Designing a nanobody against bacterial chorismate mutase

The target is a bacterial chorismate mutase, possibly one domain of the full protein. This enzyme converts chorismate to prephenate on the route to phenylalanine and tyrosine.

Target sequence: MLFGIRGATTVVANTQEQILAETKKLLQALFTANGIDIASPEHTLVSIIFTTTPDLNAEFPAKAARLLGLTQVPLLGCVETAVPHGLSLCIRVLIHAYLPEGTKVKHIYLNEAAQLRPDWQA

Starting nanobody sequence: EVQLVESGGGVVQPGGSLRLSCAASGFTISKRASYWYRQAAGIERELIASIWSNGETGYVDSVKGRFTISRDNSENTMYLQMNSLRAEDTGLYYCAALSRSTGYDDYGLNYWGQGTLVTVSS

Folding the sequences together gives this model.
């Protein structure tokens, strides 16, 4: 059955190291929480979309997925709309995946992003 | 009413030091990710330093080692200690802090101060 899975995290600075490390942590948390085995991802993972707030341009978050071995999964990166007063240093993901029927999807919000969807963390 | 009020800006010579303050009211600053931005003339506003609710800090490379972000929770105030100032540090300095999630989506906003001017000139 096809599911949408959401996640978000923040970094402390616009650096390549921070973007890659925190995106990797977010993806691993999402895969573990939802029972996604990335050893054979092409039958489970349909796509991963990454977005960043406009203040993040030191690296592509999608590179973290490549470094995890997701070389055959479609990945798309976008910059978010620069809404005035928008929050800072945030990386968001949307995963489309086939999971077993009856799966309770777990959305994962890490670091300062945990304040964005308190209703999904209960 | 939520407010962030910057102070401590002024004119200094190259190599000098300055301490900016960001006094928060209407919320507890230690419970929110908080930031310093600067904006030089003709340039987009740049995030230069952050401090998370857990006390973790981050800096862009251009200020790392020269600037220190901190806070005093008893005064509900965040600081930016700026040392070894350079002409390129001239600009309007803003503080910002993560506001609240709406639960409507996972977008967030910052509270913003009105800015304090720092001029580094001979």
């Amino acid at each position: 059955m096809l599911f949408g899975i959401r996640g978000a995290t923040t970094v402390v600075a616009n650096t390549q190291e921070q973007i890659l490390a925190e995106t990797k942590k977010l993806l691993q948390a999402l895969f573990t929480a939802n029972g996604i085995d990335i050893a054979s991802p092409e039958h489970t993972l349909v796509s991963i979309i990454f977005t960043t707030t406009p203040d993040l341009n030191a690296e592509f978050p999608a590179k973290a997925a490549r470094l995890l071995g997701l070389t055959q999964v479609p990945l798309l990166g976008c910059v978010e709309t620069a809404v005035p007063h928008g929050l800072s240093l945030c990386i968001r993901v949307l995963i489309h995946a086939y999971l077993p029927e009856g799966t309770k999807v777990k959305h994962i919000y890490l670091n300062e992003a945990a304040q964005l969807r308190p209703d999904w963390q209960a | 009413e939520v407010q962030l009020v910057e102070s401590g800006g002024g004119v200094v010579q190259p190599g000098g030091s300055l301490r900016l303050s960001c006094a928060a009211s209407g919320f507890t600053i230690s419970k929110r990710a908080s930031y310093w931005y600067r904006q030089a003339a003709g340039i987009e506003r740049e995030l230069i330093a952050s401090i998370w609710s857990n006390g973790e800090t981050g800096y862009v490379d251009s200020v790392k080692g020269r600037f220190t972000i901190s806070r005093d929770n008893s005064e509900n105030t965040m600081y930016l200690q700026m040392n070894s100032l350079r002409a390129e540090d001239t600009g309007l300095y803003y503080c910002a802090a993560l506001s609240r999630s709406t639960g409507y989506d996972d977008y967030g906003l910052n509270y913003w101060g009105q800015g304090t001017l720092v001029t580094v000139s001979s």

The site on the target includes a loop from V83 to L89, a largely helical stretch from E112 to D119, the strand arginines R6 and R92, and a patch around V12. Numbering runs sequentially along each chain and follows no antibody scheme. All structures and binding outcomes here are computed, and none is measured in an experiment.

Each trial makes replacements in the working design, the best nanobody so far.

Q: What does N to H at position 110, in CDR3, do?

A: Predicted affinity is far lower. The asparagine hydrogen bonds to target S88 and the backbone of G86, and pairs its own backbone with that of H85. With histidine, the nanobody has no reliable placement, so a poor fit of the ring against this loop is only an inference.

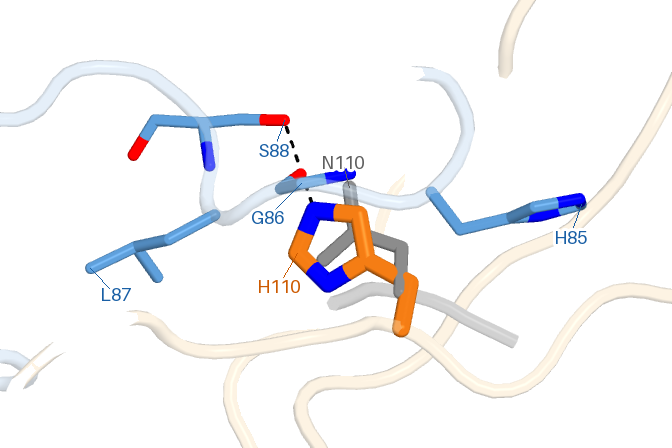
N (gray) to H (orange) at position 110, with target H85, G86, L87 and S88 in blue. Here and below, any dashes link polar atoms that lie close in one sampled model; only those that persist from model to model count as bonds in the text.

Q: How does S to E at position 53, in CDR2, fare?

A: The replacement is predicted to be very harmful. Serine hydrogen bonds to target E112 through both backbone and side chain. The variant cannot be placed with confidence, but glutamate would plausibly put a negative charge beside another.

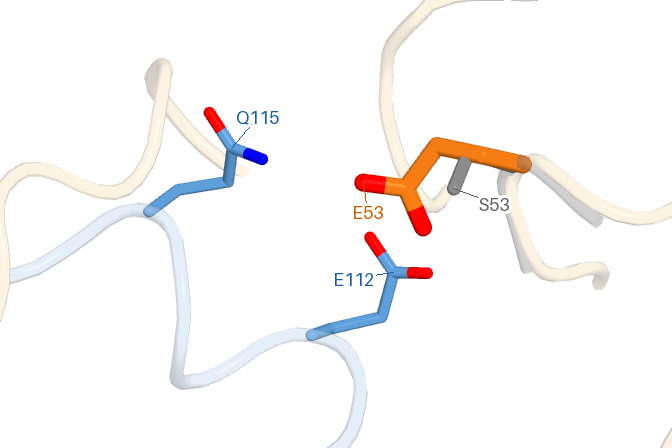
S to E at position 53, overlaid on the earlier pose, near target E112 and Q115.

Q: What about R to A at position 32 with Y to K at position 35, both in CDR1?

A: The modelled interaction gets much weaker. Binder R32 only grazes target E112 and Q115, while Y35 rests on target S88. Losing that aromatic packing may matter, but the new geometry is uncertain and either replacement could be responsible.

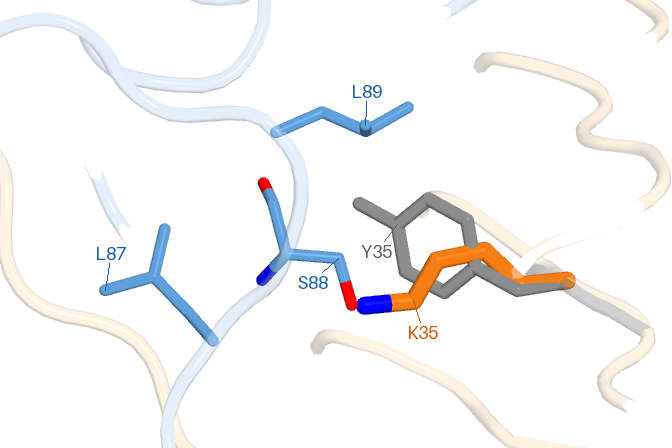
Y to K at position 35, overlaid on the earlier pose, near target L87, S88 and L89.

Q: What follows from G to A at position 58 and L to F at position 109?

A: Predicted affinity drops sharply. G58 in CDR2 lightly meets target V12 and A13, and L109 in CDR3 lies against target H85. Both replacements add bulk, and no dependable structure shows whether either is accommodated.

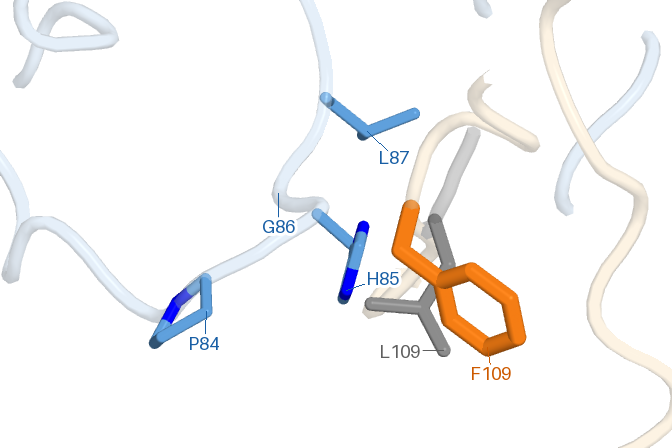
L to F at position 109, beside target P84 to L87.

Q: And G to S at position 58, with L to F at both positions 98 and 109?

A: This set is predicted to be strongly harmful. Binder L98, in CDR3, sits against target L87 and Q115, where a ring might be too large. With several changes and no trustworthy pose, that remains a guess.

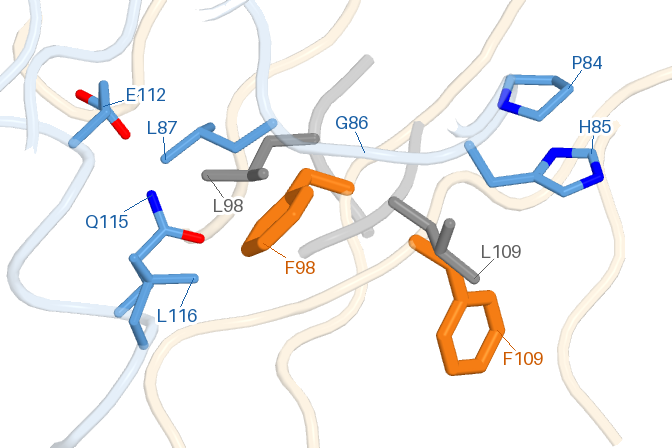
L to F at positions 98 and 109, with target H85, L87, E112 and Q115.

Q: What does Y to I at position 35 do alone?

A: Predicted affinity is lower, and the binding geometry becomes uncertain. Isoleucine is hydrophobic but shorter and branched, so it probably cannot reproduce the flat surface that tyrosine lays against target S88.

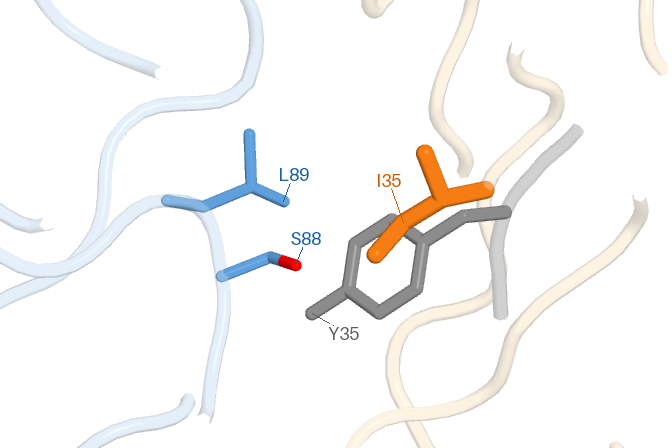
Y to I at position 35, beside target S88 and L89.

Q: How about R to Y at position 32 with G to L at position 58?

A: Modelled binding is much weaker, with no settled pose. Both original residues make only glancing contact. Leucine may crowd target V12 and A13 where glycine leaves room, although the lost arginine could also matter.

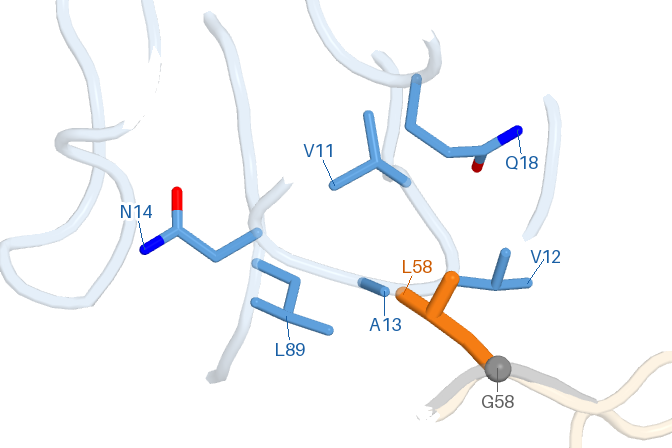
G to L at position 58, overlaid on the earlier pose, near target V11 to N14, Q18 and L89.

Q: What does L to Y at position 109 do alone?

A: Predicted affinity is higher, and this becomes the working design. Tyrosine lies against target H85 as leucine does, while binder D106 loses its salt bridge to target R92. An aromatic ring may suit the histidine, but the contacts do not clearly explain the gain.

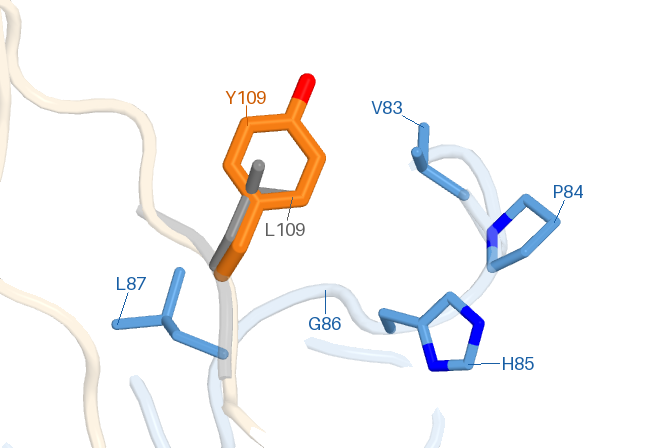
L to Y at position 109, beside target V83 to L87.

Q: What comes of D to Y at position 106, Y to D at position 107 and N to H at position 110?

A: Together they are predicted to be very harmful, and the variant has no reliable placement. Binder D106 forms a salt bridge with target R6 and a hydrogen bond with the target's Y109, whereas binder Y107 only brushes the surface. Removing the charge at 106 probably hurts, but histidine 110 is already damaging by itself in the first trial.

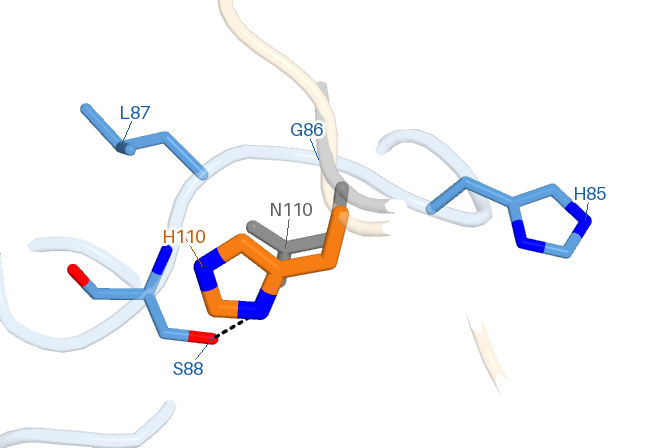
N to H at position 110, beside target H85 to S88.

Q: What about W to D at position 52 with S to G at position 101?

A: The modelled interaction gets stronger, and both replacements are kept. In CDR2, tryptophan covers target T10 to V12, N111 and E112. Aspartate retains only V12 and E112, and brings like charges together. In CDR3, serine's contacts with target L116 give way to a backbone hydrogen bond between glycine and target Q115.

Elsewhere, binder D106 regains its salt bridge to target R92, and binder E56 loosens from target V12. Glycine's flexibility may let CDR3 settle, but neither replacement can be credited separately.

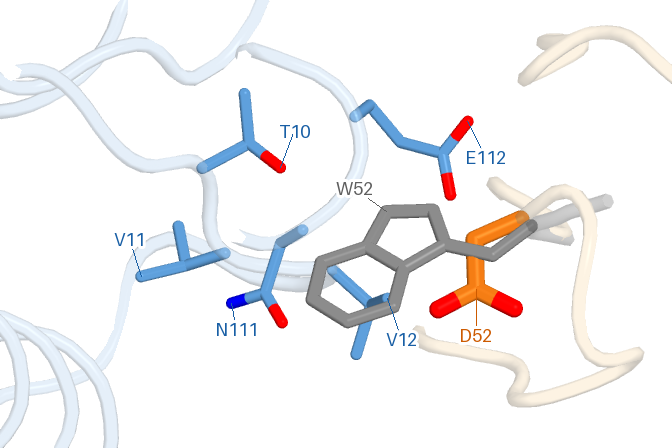
W to D at position 52, with target T10 to V12, N111 and E112.

Q: How do G to S at position 101, Y to D at position 104 and Y to L at position 109 fare?

A: Predicted affinity is far lower, and no convincing pose emerges. In the working design, G101 bonds to the backbone of target Q115, Y104 skims target R117 and D119, and binder Y109 now only skims the H85 loop. Undoing two retained replacements may be costly, as may an acid near target D119.

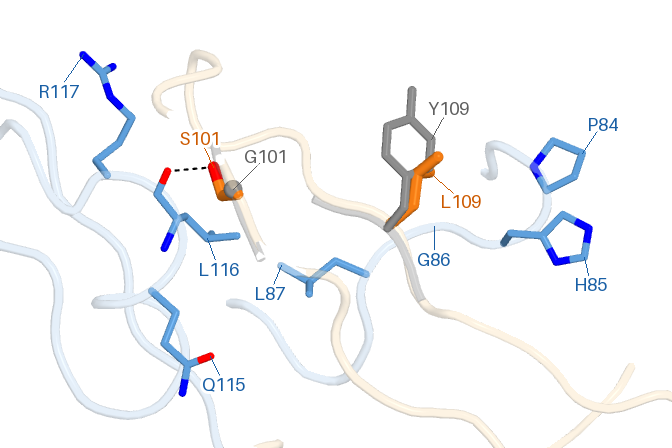
Y to L at position 109 and G to S at position 101, with target P84 to L87 and Q115 to R117.

Q: What happens with S to G at position 53, G to A at position 58 and Y to P at position 109?

A: The modelled interaction weakens greatly, leaving the pose unresolved. Glycine lacks the hydroxyl that bonds to target E112, alanine adds bulk near target V12, and proline could distort CDR3 beside the H85 loop. Any of these might contribute.

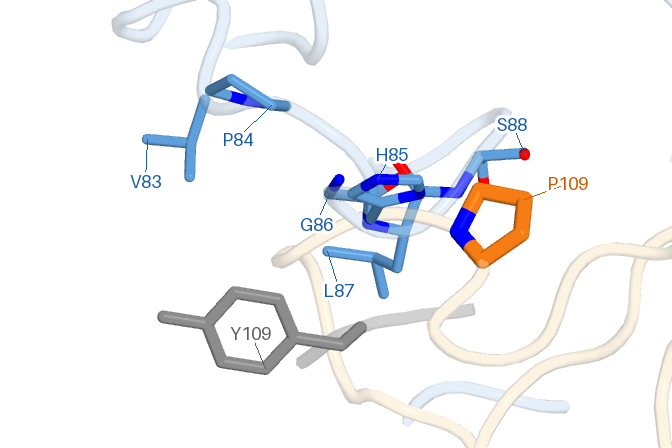
Y to P at position 109, overlaid on the earlier pose, beside target V83 to S88.

Q: And N to K at position 54, E to Y at position 56 and S to R at position 99?

A: The combination is predicted to be helpful and joins the working design. Before and after, position 54 only grazes target E112, position 56 grazes target V12, and position 99 has no lasting contact. Binder R100 gains packing against target P118, while D106 again loses its salt bridge to target R92. A more positive binder may suit the acidic E112 region, though direct contacts explain little.

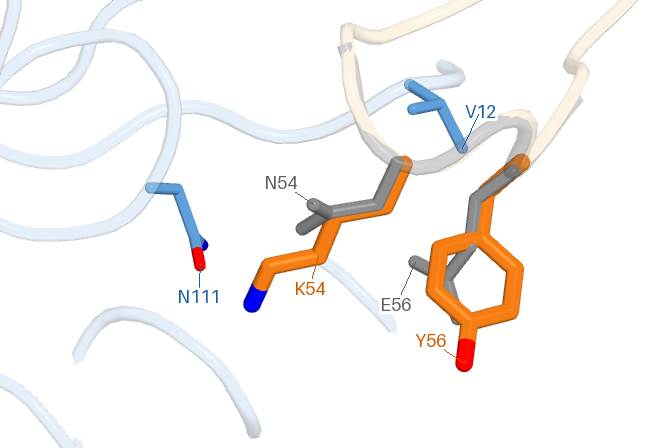
N to K at position 54 and E to Y at position 56, with target V12 and N111.

Q: What do S to N at position 53 and D to V at position 106 do?

A: Predicted affinity falls steeply. Asparagine keeps the backbone hydrogen bond to target E112 but loses the side-chain one. Valine gives up the salt bridge to target R6 and the hydrogen bonds to target R92 and Y109. These polar losses probably outweigh the renewed packing of binder Y109 against target H85.

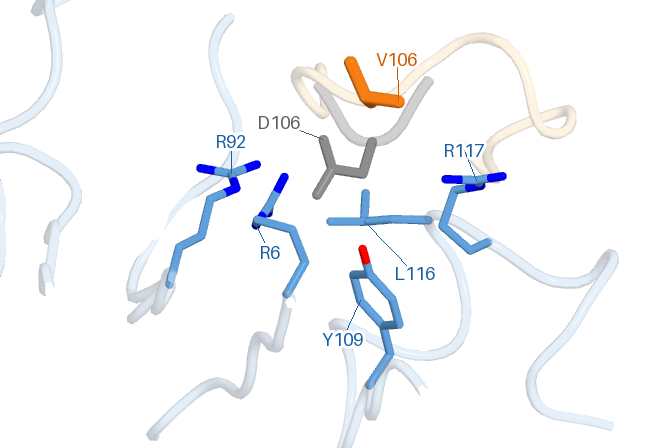
D to V at position 106, with target R6, R92, Y109, L116 and R117.

Q: What about L to F at position 98, R to P at position 100 and Y to E at position 109?

A: These are predicted to be very harmful. Phenylalanine keeps target L87 but trades E112 and Q115 for L116. Proline meets target Q115 instead of P118, and glutamate rests on target H85. The backbone bond to target L87 shifts from binder G108 to Y107, and binder W112 leaves H85, suggesting an unfavorable rearrangement of CDR3.

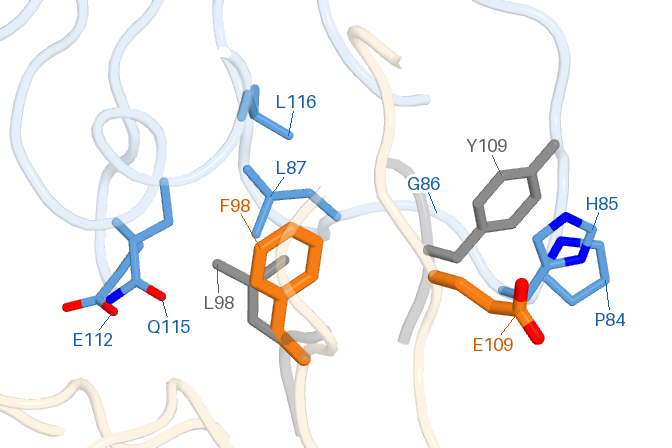
L to F at position 98 and Y to E at position 109, with target H85, L87, E112, Q115 and L116.

The best design overall carries D52, K54, Y56, R99, G101 and Y109. Its predicted affinity is far higher than the starting nanobody's, and its interface is modelled with confidence.

Final sequence: EVQLVESGGGVVQPGGSLRLSCAASGFTISKRASYWYRQAAGIERELIASIDSKGYTGYVDSVKGRFTISRDNSENTMYLQMNSLRAEDTGLYYCAALRRGTGYDDYGYNYWGQGTLVTVSS

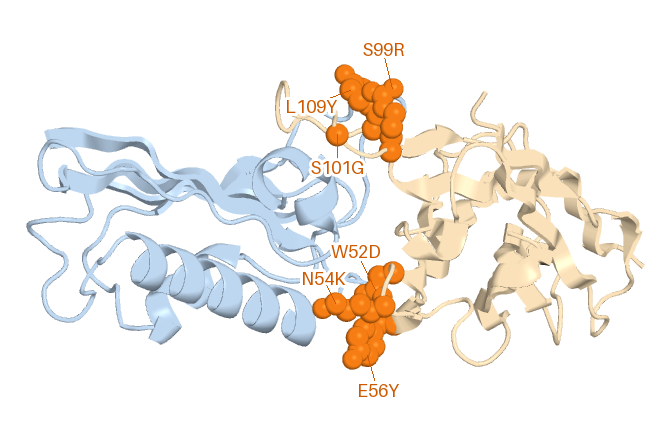
The final complex, with the target pale blue, the binder pale orange and the changed side chains as orange spheres.

The predictions favor a binder that follows the target's H85 to L89 loop closely. Binder G108 and N110 supply backbone pairing, N110 and framework Y37 hydrogen bond to target S88, and Y35, L47, L98 and W112 provide aromatic or aliphatic packing. They also favor a small hydroxyl at position 53 for target E112, tyrosine over leucine at 109 and, judging from combined replacements, an acid at 106 for target R6 and glycine at 101. A large aromatic at 52 appears unnecessary.

The clearest things to avoid are histidine at 110, glutamate at 53 and isoleucine at 35. Anything larger than glycine at 58, phenylalanine at 98 and proline at 100 or 109 also deserve caution, though they are only tested alongside other changes.